The target was the glycan binding protein Y3-like domain-containing protein from Fusarium.

Target sequence: MKLTSFLITIGASSAAAFPNTLHKRDCHESGVTWGAEKFLALQTAQEYCDGKINRPFTTAGQYINKCVNLSSNKKMDFFLRYDSEIPADGPPHAVEKNLCTEYFHREINGCDHGGRSSYPATEGAGALTFSADPNEGNCA

Starting nanobody, numbered sequentially like the target: QVQLVESGGALVQPGGSLRLSCAASGFTDPRLMLRWYRQAPGKEREWVAGMMSINGLTSYEDSVKGRFTISRDDARNTVYLQMNSLKPEDTAVYYCNVFRRSDYWGQGTQVTVSS

A model of the two together, with the target as the first chain:
């Protein structure tokens, strides 16, 4: 359990629904696995977070989908949604690239069949939902 | 200027161990990907092991998992591949690789596993 964020008085009223153990239980339990393409998936997620995630979010519920081919018959579908409200007259919110990378890596490294996890607001971003899934076939 | 120099390849008997070293200079980016590849005669180059510098996550090709370990020593700017329980099918030229938007390759070091 990582306690670094707890020392701010965030937790009591909202945190009862959060967080540490919930993202582990969001692994898919069957289907295609990462298999031999796991490191390529980790690499692809980091590269995506380097460039394509820098587009800021302007409203809650906005999301980004991507599909990337990993092999001749395996693809990765990954997804990021911004879950917190953003004031209409405030600045857009971006997801910092190291946080983006870490959260995608948790789905890839921690879930053999891929997974989906929701994370509470942090100092770097509002609440977020991340998903990374290996699937059979090729991207459209 | 980025440079990668592998060393430690040798002739060993089946069941033996080797540690390969890759002296890496000119790398300061925390988002580097550190990788080992190998190429056996008549085969395509294949990925063997990798490490994400950002968070230390490692991954291995299935045939080496449990036998090979990638690691790094930041003080020496060196990446290692510890190879245990070597088999004849591990015979190959081993290449160090660093990736950040593009590939940087060493020249390779020969490992031969033969009785």
């Amino acid at each position: 359990m990582k306690l670094t964020s707890f020392l701010i008085t965030i937790g009591a009223s909202s945190a009862a629904a959060f967080p540490n153990t919930l993202h582990k239980r969001d692994c898919h339990e069957s289907g295609v696995t990462w298999g031999a393409e796991k490191f390529l998936a980790l690499q692809t997620a980091q590269e995506y977070c380097d460039g394509k995630i820098n587009r800021p979010f302007t409203t809650a519920g906005q999301y980004i989908n991507k599909c990337v081919n990993l092999s001749s018959n395996k693809k990765m579908d990954f997804f990021l949604r911004y879950d917190s409200e953003i004031p209409a007259d405030g600045p857009p919110h971006a997801v910092e690239k190291n946080l983006c990378t870490e959260y995608f890596h948790r789905e890839i490294n921690g879930c053999d069949h891929g997974g989906r996890s929701s994370y509470p607001a942090t100092e770097g971003a509002g609440a977020l939902t991340f998903s990374a899934d290996p699937n059979e076939g090729n991207c459209a | 200027q980025v440079q990668l120099v592998e060393s430690g390849g040798a002739l060993v008997q089946p069941g033996g161990s080797l540690r390969l070293s890759c002296a890496a200079s000119g790398f300061t980016d925390p988002r580097l990907m550190l990788r080992w590849y190998r190429q056996a005669p008549g085969k395509e180059r294949e990925w063997v092991a990798g490490m994400m510098s950002i968070n230390g996550l490692t991954s291995y090709e299935d045939s080496v998992k449990g036998r090979f370990t990638i690691s790094r020593d930041d003080a020496r700017n060196t990446v290692y591949l510890q190879m245990n329980s070597l088999k004849p099918e591990d015979t190959a030229v081993y290449y160090c690789n660093v990736f950040r938007r593009s590939d940087y390759w060493g020249q390779g070091t020969q490992v031969t596993v033969s009785s």

Nothing was measured experimentally; all structures and effects on binding are computational predictions.

When F99V was put into the binder, predicted affinity for the target fell sharply. In the starting design, which served as the baseline, Phe99 of CDR3 lay against the target's Glu47. Valine is also hydrophobic, but it is short and branches close to the backbone, so it probably could not fill the space left by the ring. The mutant had no reliable bound pose in which to check this, and it was dropped.

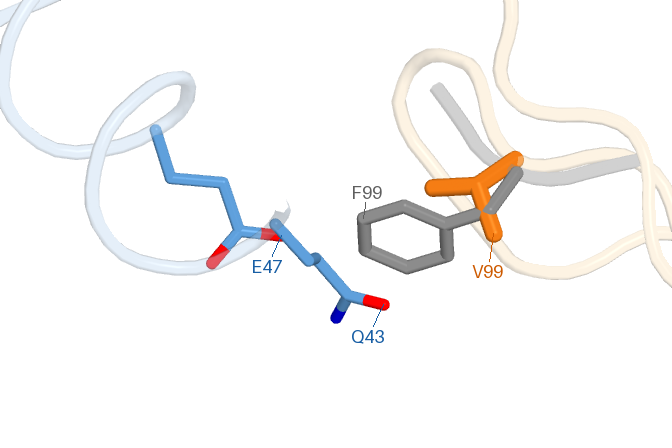
F99V near the target's Gln43 and Glu47, with the old side chain in gray, the new one in orange and target residues in blue. These views use one predicted model apiece and draw its polar contacts as dashes; the text follows the consensus of the predictions, so the two can differ.

It seemed from the prediction that the M52L mutant bound far less strongly than the baseline. The binder's Met52, in CDR2, rested among the target's Phe39, Leu42, Gln46 and His105. Leucine keeps roughly the same size and greasiness, but replaces a slender, flexible chain with a forked end that may have fitted poorly there. The mutant could not be placed on the target with confidence, and the old contacts alone did not explain so large a loss.

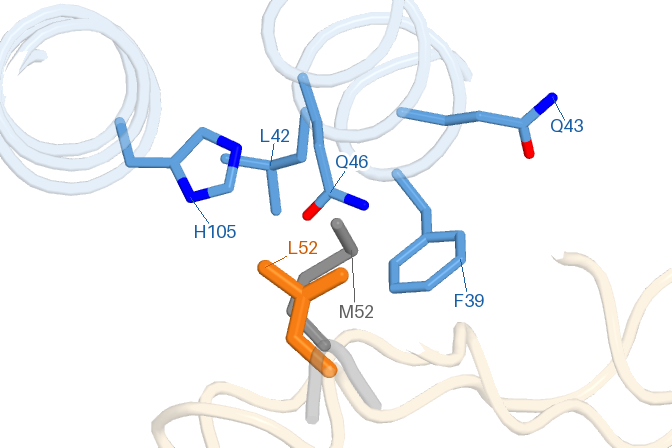
M52L among the target's Phe39, Leu42, Gln43, Gln46 and His105.

The R31I mutant was expected to lose a great deal of affinity. Arg31, in the binder's CDR1, formed a salt bridge with the target's Asp50, hydrogen-bonded to Gln46, Asn98 and Thr101, and lay along Gln46 and Lys97. Arginine suits such a polar patch because its long stem can pack while its charged tip donates hydrogen bonds. Isoleucine offers neither the reach nor the polar tip, which likely explained why no dependable complex emerged.

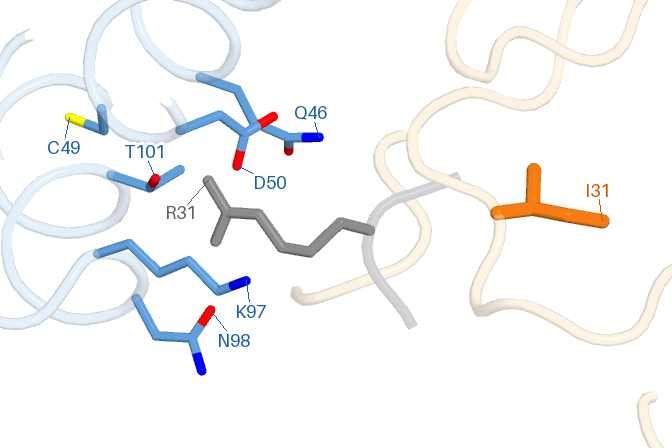
R31I with the target's Gln46, Asp50, Lys97, Asn98 and Thr101.

For L57T, the computation gave much weaker binding. The binder's Leu57, in CDR2, had covered His105 and Asn109 on a target helix. Threonine is shorter and more polar, and presumably left that surface poorly covered. Its own contacts could not be read because the pose was uncertain, and the baseline kept its leucine.

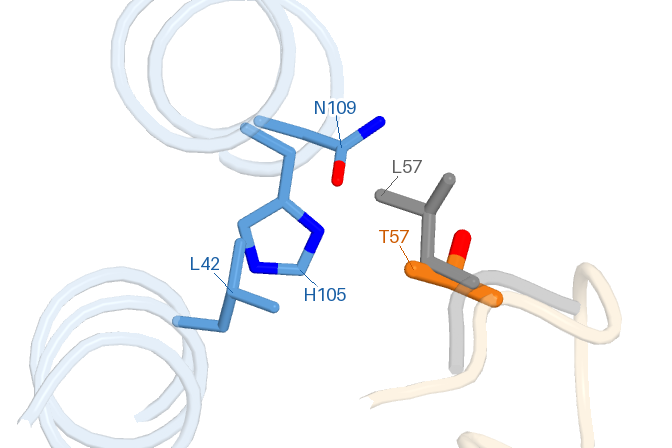
L57T beside the target's Leu42, His105 and Asn109.

R35Q made a far worse binder in the model. Arg35 of CDR1 had packed against the target's Phe39 and hydrogen-bonded to its Gln43. Glutamine can form hydrogen bonds too, but it is shorter and uncharged, so it may have been unable to serve the aromatic ring and the amide at once. No convincing binding mode was found.

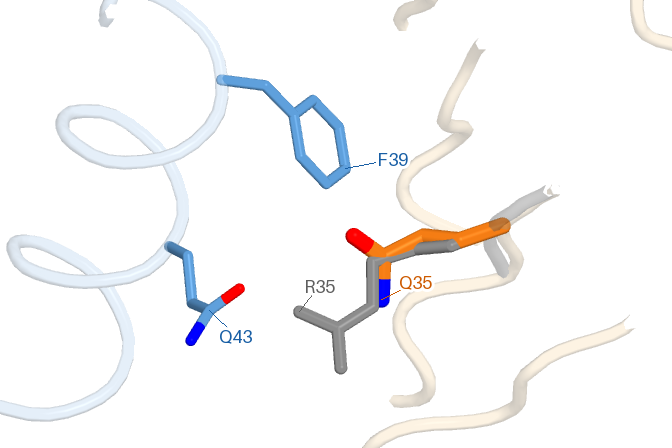
R35Q next to the target's Phe39 and Gln43.

In a word, the prediction for F99P was worse, and by a wide margin. Like valine, proline removed the binder's aromatic ring beside the target's Glu47, and it too left the pose unresolved. Proline also restricts the backbone and could have bent CDR3. The shared loss suggested that a bulky side chain mattered here, whether for touching the target or for supporting the loop.

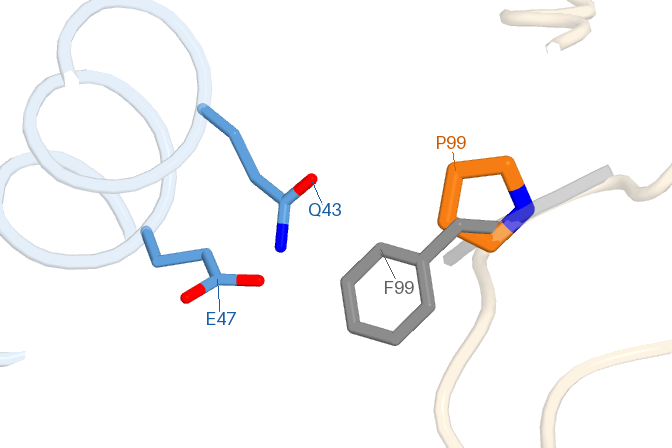
F99P near the target's Gln43 and Glu47.

When R31M+S59E went into the binder, computed affinity dropped steeply. Methionine could mimic the stem of Arg31, but not its salt bridge to the target's Asp50 or its side-chain hydrogen bonds. In CDR2, the small Ser59 had sat against the target's Phe39, where glutamate would bring extra bulk and a negative charge. With no trustworthy pose, the blame could not be divided, although R31I had already shown that replacing the arginine could be costly by itself.

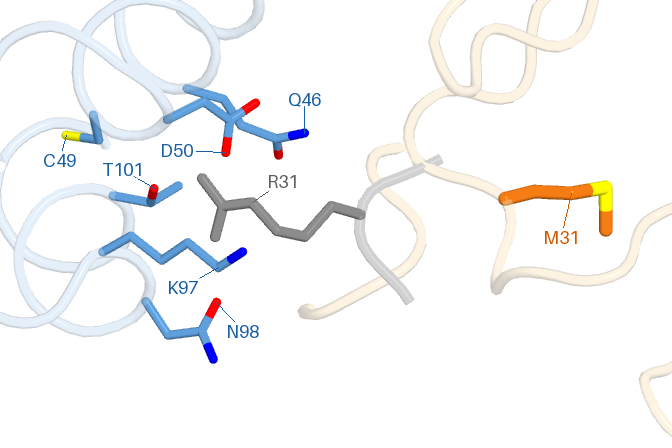
R31M with the target's Gln46, Asp50, Lys97, Asn98 and Thr101.

The L57N+R100Y mutant appeared, by prediction, to bind much less strongly than the baseline. Asparagine put a small polar group where the binder's Leu57 had covered the target's His105 and Asn109, echoing L57T. Tyrosine at CDR3 position 100 removed a positive charge that sat unfavorably near the target's Lys97, but gave up the salt bridge to Asp50 with it. Either change could have accounted for the lack of a well-defined complex.

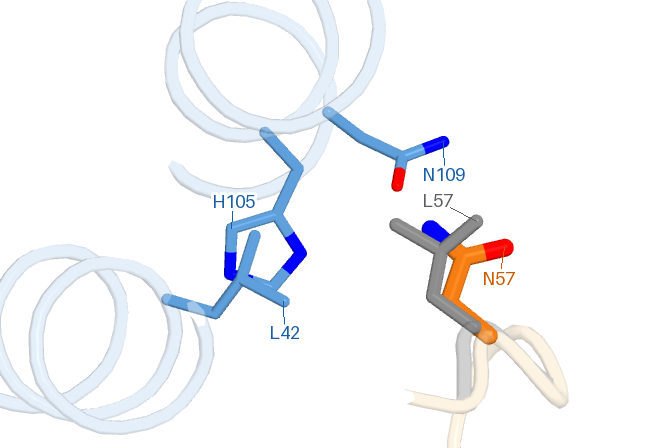
L57N beside the target's Leu42, His105 and Asn109.

The G50L+I54Y mutant was predicted to lose much of its affinity. Both changes enlarged CDR2 residues: Gly50 had only grazed the target's Phe39, while Ile54 fitted against its Asn98 and Thr101. Leucine might have crowded the first site, or tyrosine the second. The model did not settle on a pose, so neither idea could be checked, and both changes were discarded.

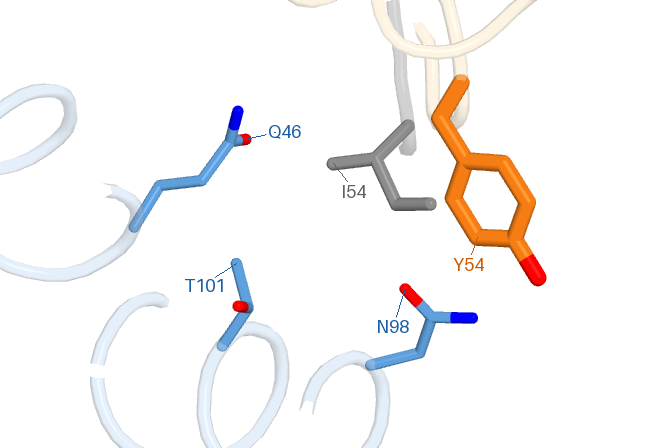
I54Y facing the target's Gln46, Asn98 and Thr101.

The computed result for L57F was tighter binding. The binder's new Phe57 kept leucine's contacts with the target's His105 and Asn109 and also reached Leu42. The pose shifted, and the binder's Phe99 lost its contact with Glu47, so that particular contact was evidently dispensable. A broad hydrophobic ring probably covered this helical surface better, consistent with the loss seen for the small, polar threonine. L57F was carried forward as the new baseline.

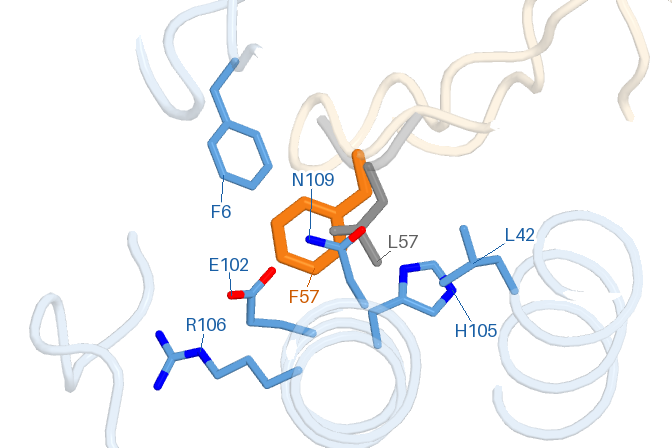
L57F with the target's Leu42, Glu102, His105, Arg106 and Asn109.

G50D+S53N gave a much worse predicted binder than the L57F baseline. Aspartate placed a charge at the binder's position 50, on the edge of the target's hydrophobic Phe39, where shedding water could be costly. Ser53 of CDR2 had no consistent contact with the target, so asparagine there might have acted through the loop's shape. The docking was too uncertain to tell the two effects apart.

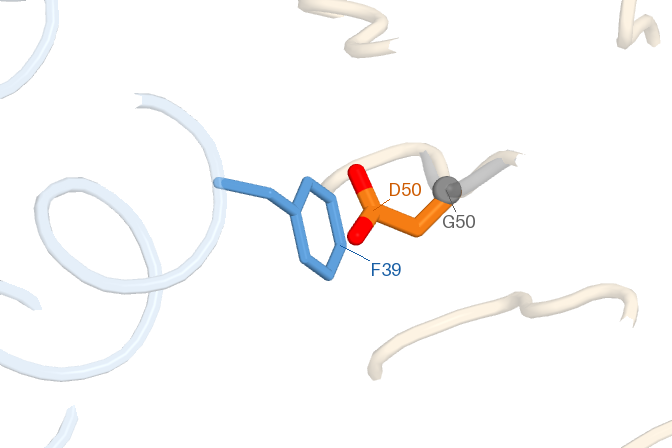
G50D near the target's Phe39.

One word summed up the prediction for M52V+G56E: better. The binder's Val52 still touched the target's Leu42 and His105 but gave up methionine's contacts with Phe39 and Gln46. Glu56, like the glycine before it, made no lasting target contact. The pose moved, bringing the binder's Met33 against Phe39 and its Leu34 against Ile10, in a loop near the target's N-terminus, while Ser53 hydrogen-bonded to the Ile10 backbone. The binder's Arg31 and Arg100 also no longer sat in repulsive proximity to the target's Lys97.

Compact valine may have allowed a seating that the larger leucine did not, but Glu56 could equally have reshaped CDR2, and neither change was tested alone. Both joined L57F in the baseline.

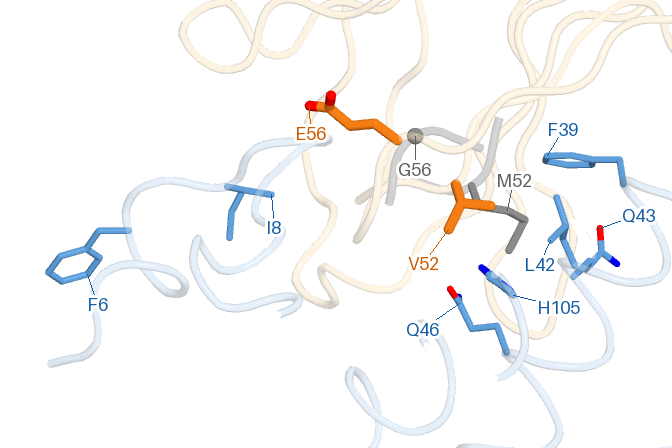
M52V+G56E with the target's Phe6, Ile8, Phe39, Leu42, Gln46 and His105.

When R35P was introduced into this baseline, modelled affinity fell a long way. The binder's Pro35 still touched the target's Phe39, but the hydrogen bond to Gln43 was gone. The binder shifted, and although its Phe99 picked up the target's Leu40, its Leu34 and Ser53 lost hold of Ile10 and its framework Arg72 left Gly11. As with R35Q, the result suggested that arginine's reach and polar tip helped to position the binder. Proline may also have distorted the strand.

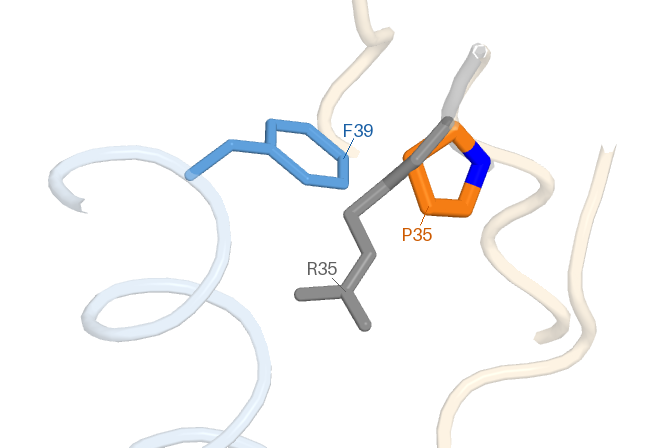
R35P against the target's Phe39.

Judging by the model, the L34G+G50R mutant bound far more weakly than the baseline. Glycine removed the CDR1 side chain that had packed against the target's Ile10, and arginine put a long, charged group into the binder's position 50, beside the target's Phe39. No credible pose remained. Every replacement of Gly50 so far had fared badly, which hinted at limited room, but each had come with another change.

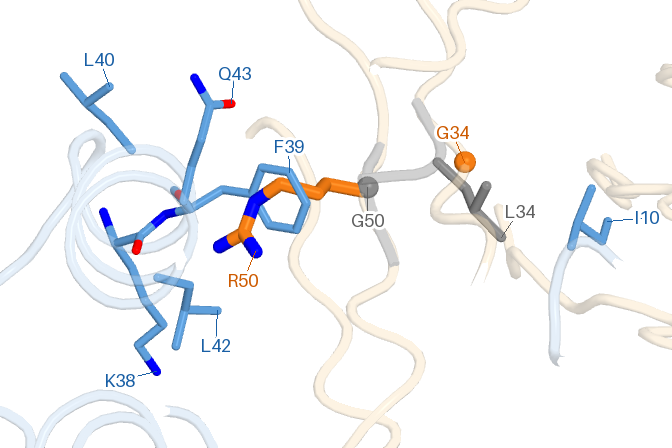
L34G+G50R with the target's Ile10, Lys38, Phe39, Leu42 and Gln43.

The L34M+R35L mutant was expected to give up affinity on a large scale. Methionine kept the binder's position 34 hydrophobic, though differently shaped for meeting the target's Ile10. Leucine at position 35 could in principle pack against the target's Phe39, but could not hydrogen-bond to Gln43. The earlier single changes at Arg35 made it the likelier cause, although the unresolved pose left a contribution from Met34 open.

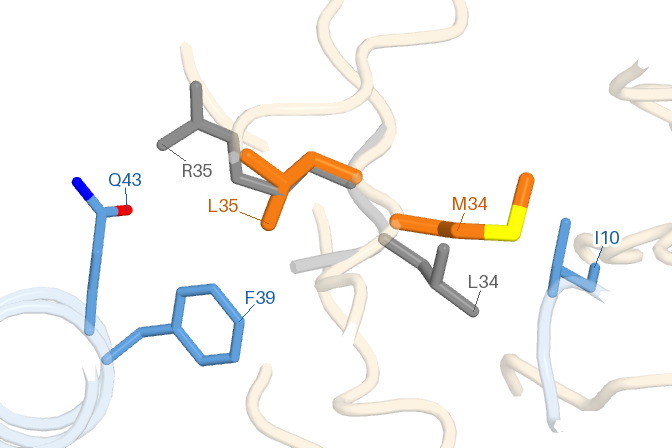
L34M+R35L with the target's Ile10, Phe39 and Gln43.

For I54W, binding was computed to be far weaker. In the baseline, the binder's Ile54 nestled against the target's Asn98 and Thr101, and its backbone hydrogen-bonded to Ser13. Tryptophan was probably too large for this spot and may have displaced that backbone as well, though no firm pose was available to show it. This agreed with the earlier loss in the mutant carrying Tyr54, and isoleucine stayed.

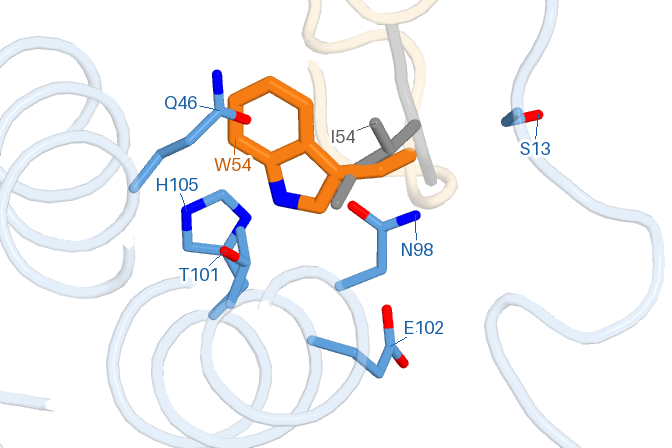
I54W among the target's Ser13, Gln46, Asn98, Thr101, Glu102 and His105.

The best design overall carried M52V+G56E+L57F. It had a confidently modelled interface and was predicted to bind far better than the starting nanobody.

Final sequence: QVQLVESGGALVQPGGSLRLSCAASGFTDPRLMLRWYRQAPGKEREWVAGMVSINEFTSYEDSVKGRFTISRDDARNTVYLQMNSLKPEDTAVYYCNVFRRSDYWGQGTQVTVSS

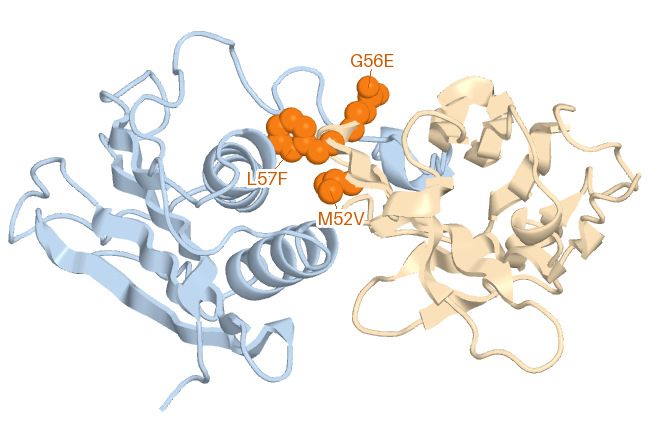
The whole final complex, with the target in pale blue, the binder in pale orange and the side chains that differ from the start as orange spheres.

Taken together, the predictions favored a binder that met the target's helices with long, charged side chains and well-sized hydrophobic ones. Arginine was preferred at binder position 31, for the target's Asp50, Gln46, Asn98 and Thr101, and at position 35, for Phe39 and Gln43. Phenylalanine was favored at position 57, over His105 and Asn109, and at position 99, which lay against Gln43 and Glu47 in the final model. Position 54 suited the moderate bulk of isoleucine, and valine at 52 was favored in combination with Glu56.

The final model also used the binder's Arg100 and Arg101 for salt bridges to Asp50, though Arg101 lay near the like-charged Lys97, and its Asn55 for hydrogen bonds to Glu102 and His105. The target's loop from Ile8 to Ser13 was held by hydrophobic binder residues, including Leu32, Leu34 and Val79, and by hydrogen bonds to its backbone from Ser53, Arg72 and Asn77; of these, only positions 34 and 53 were varied, and never alone. The predictions argued against replacing Arg31 or Arg35, shrinking Phe99, or putting leucine at 52, small polar residues at 57 or large aromatics at 54. Less certainly, they favored leaving position 50 as glycine.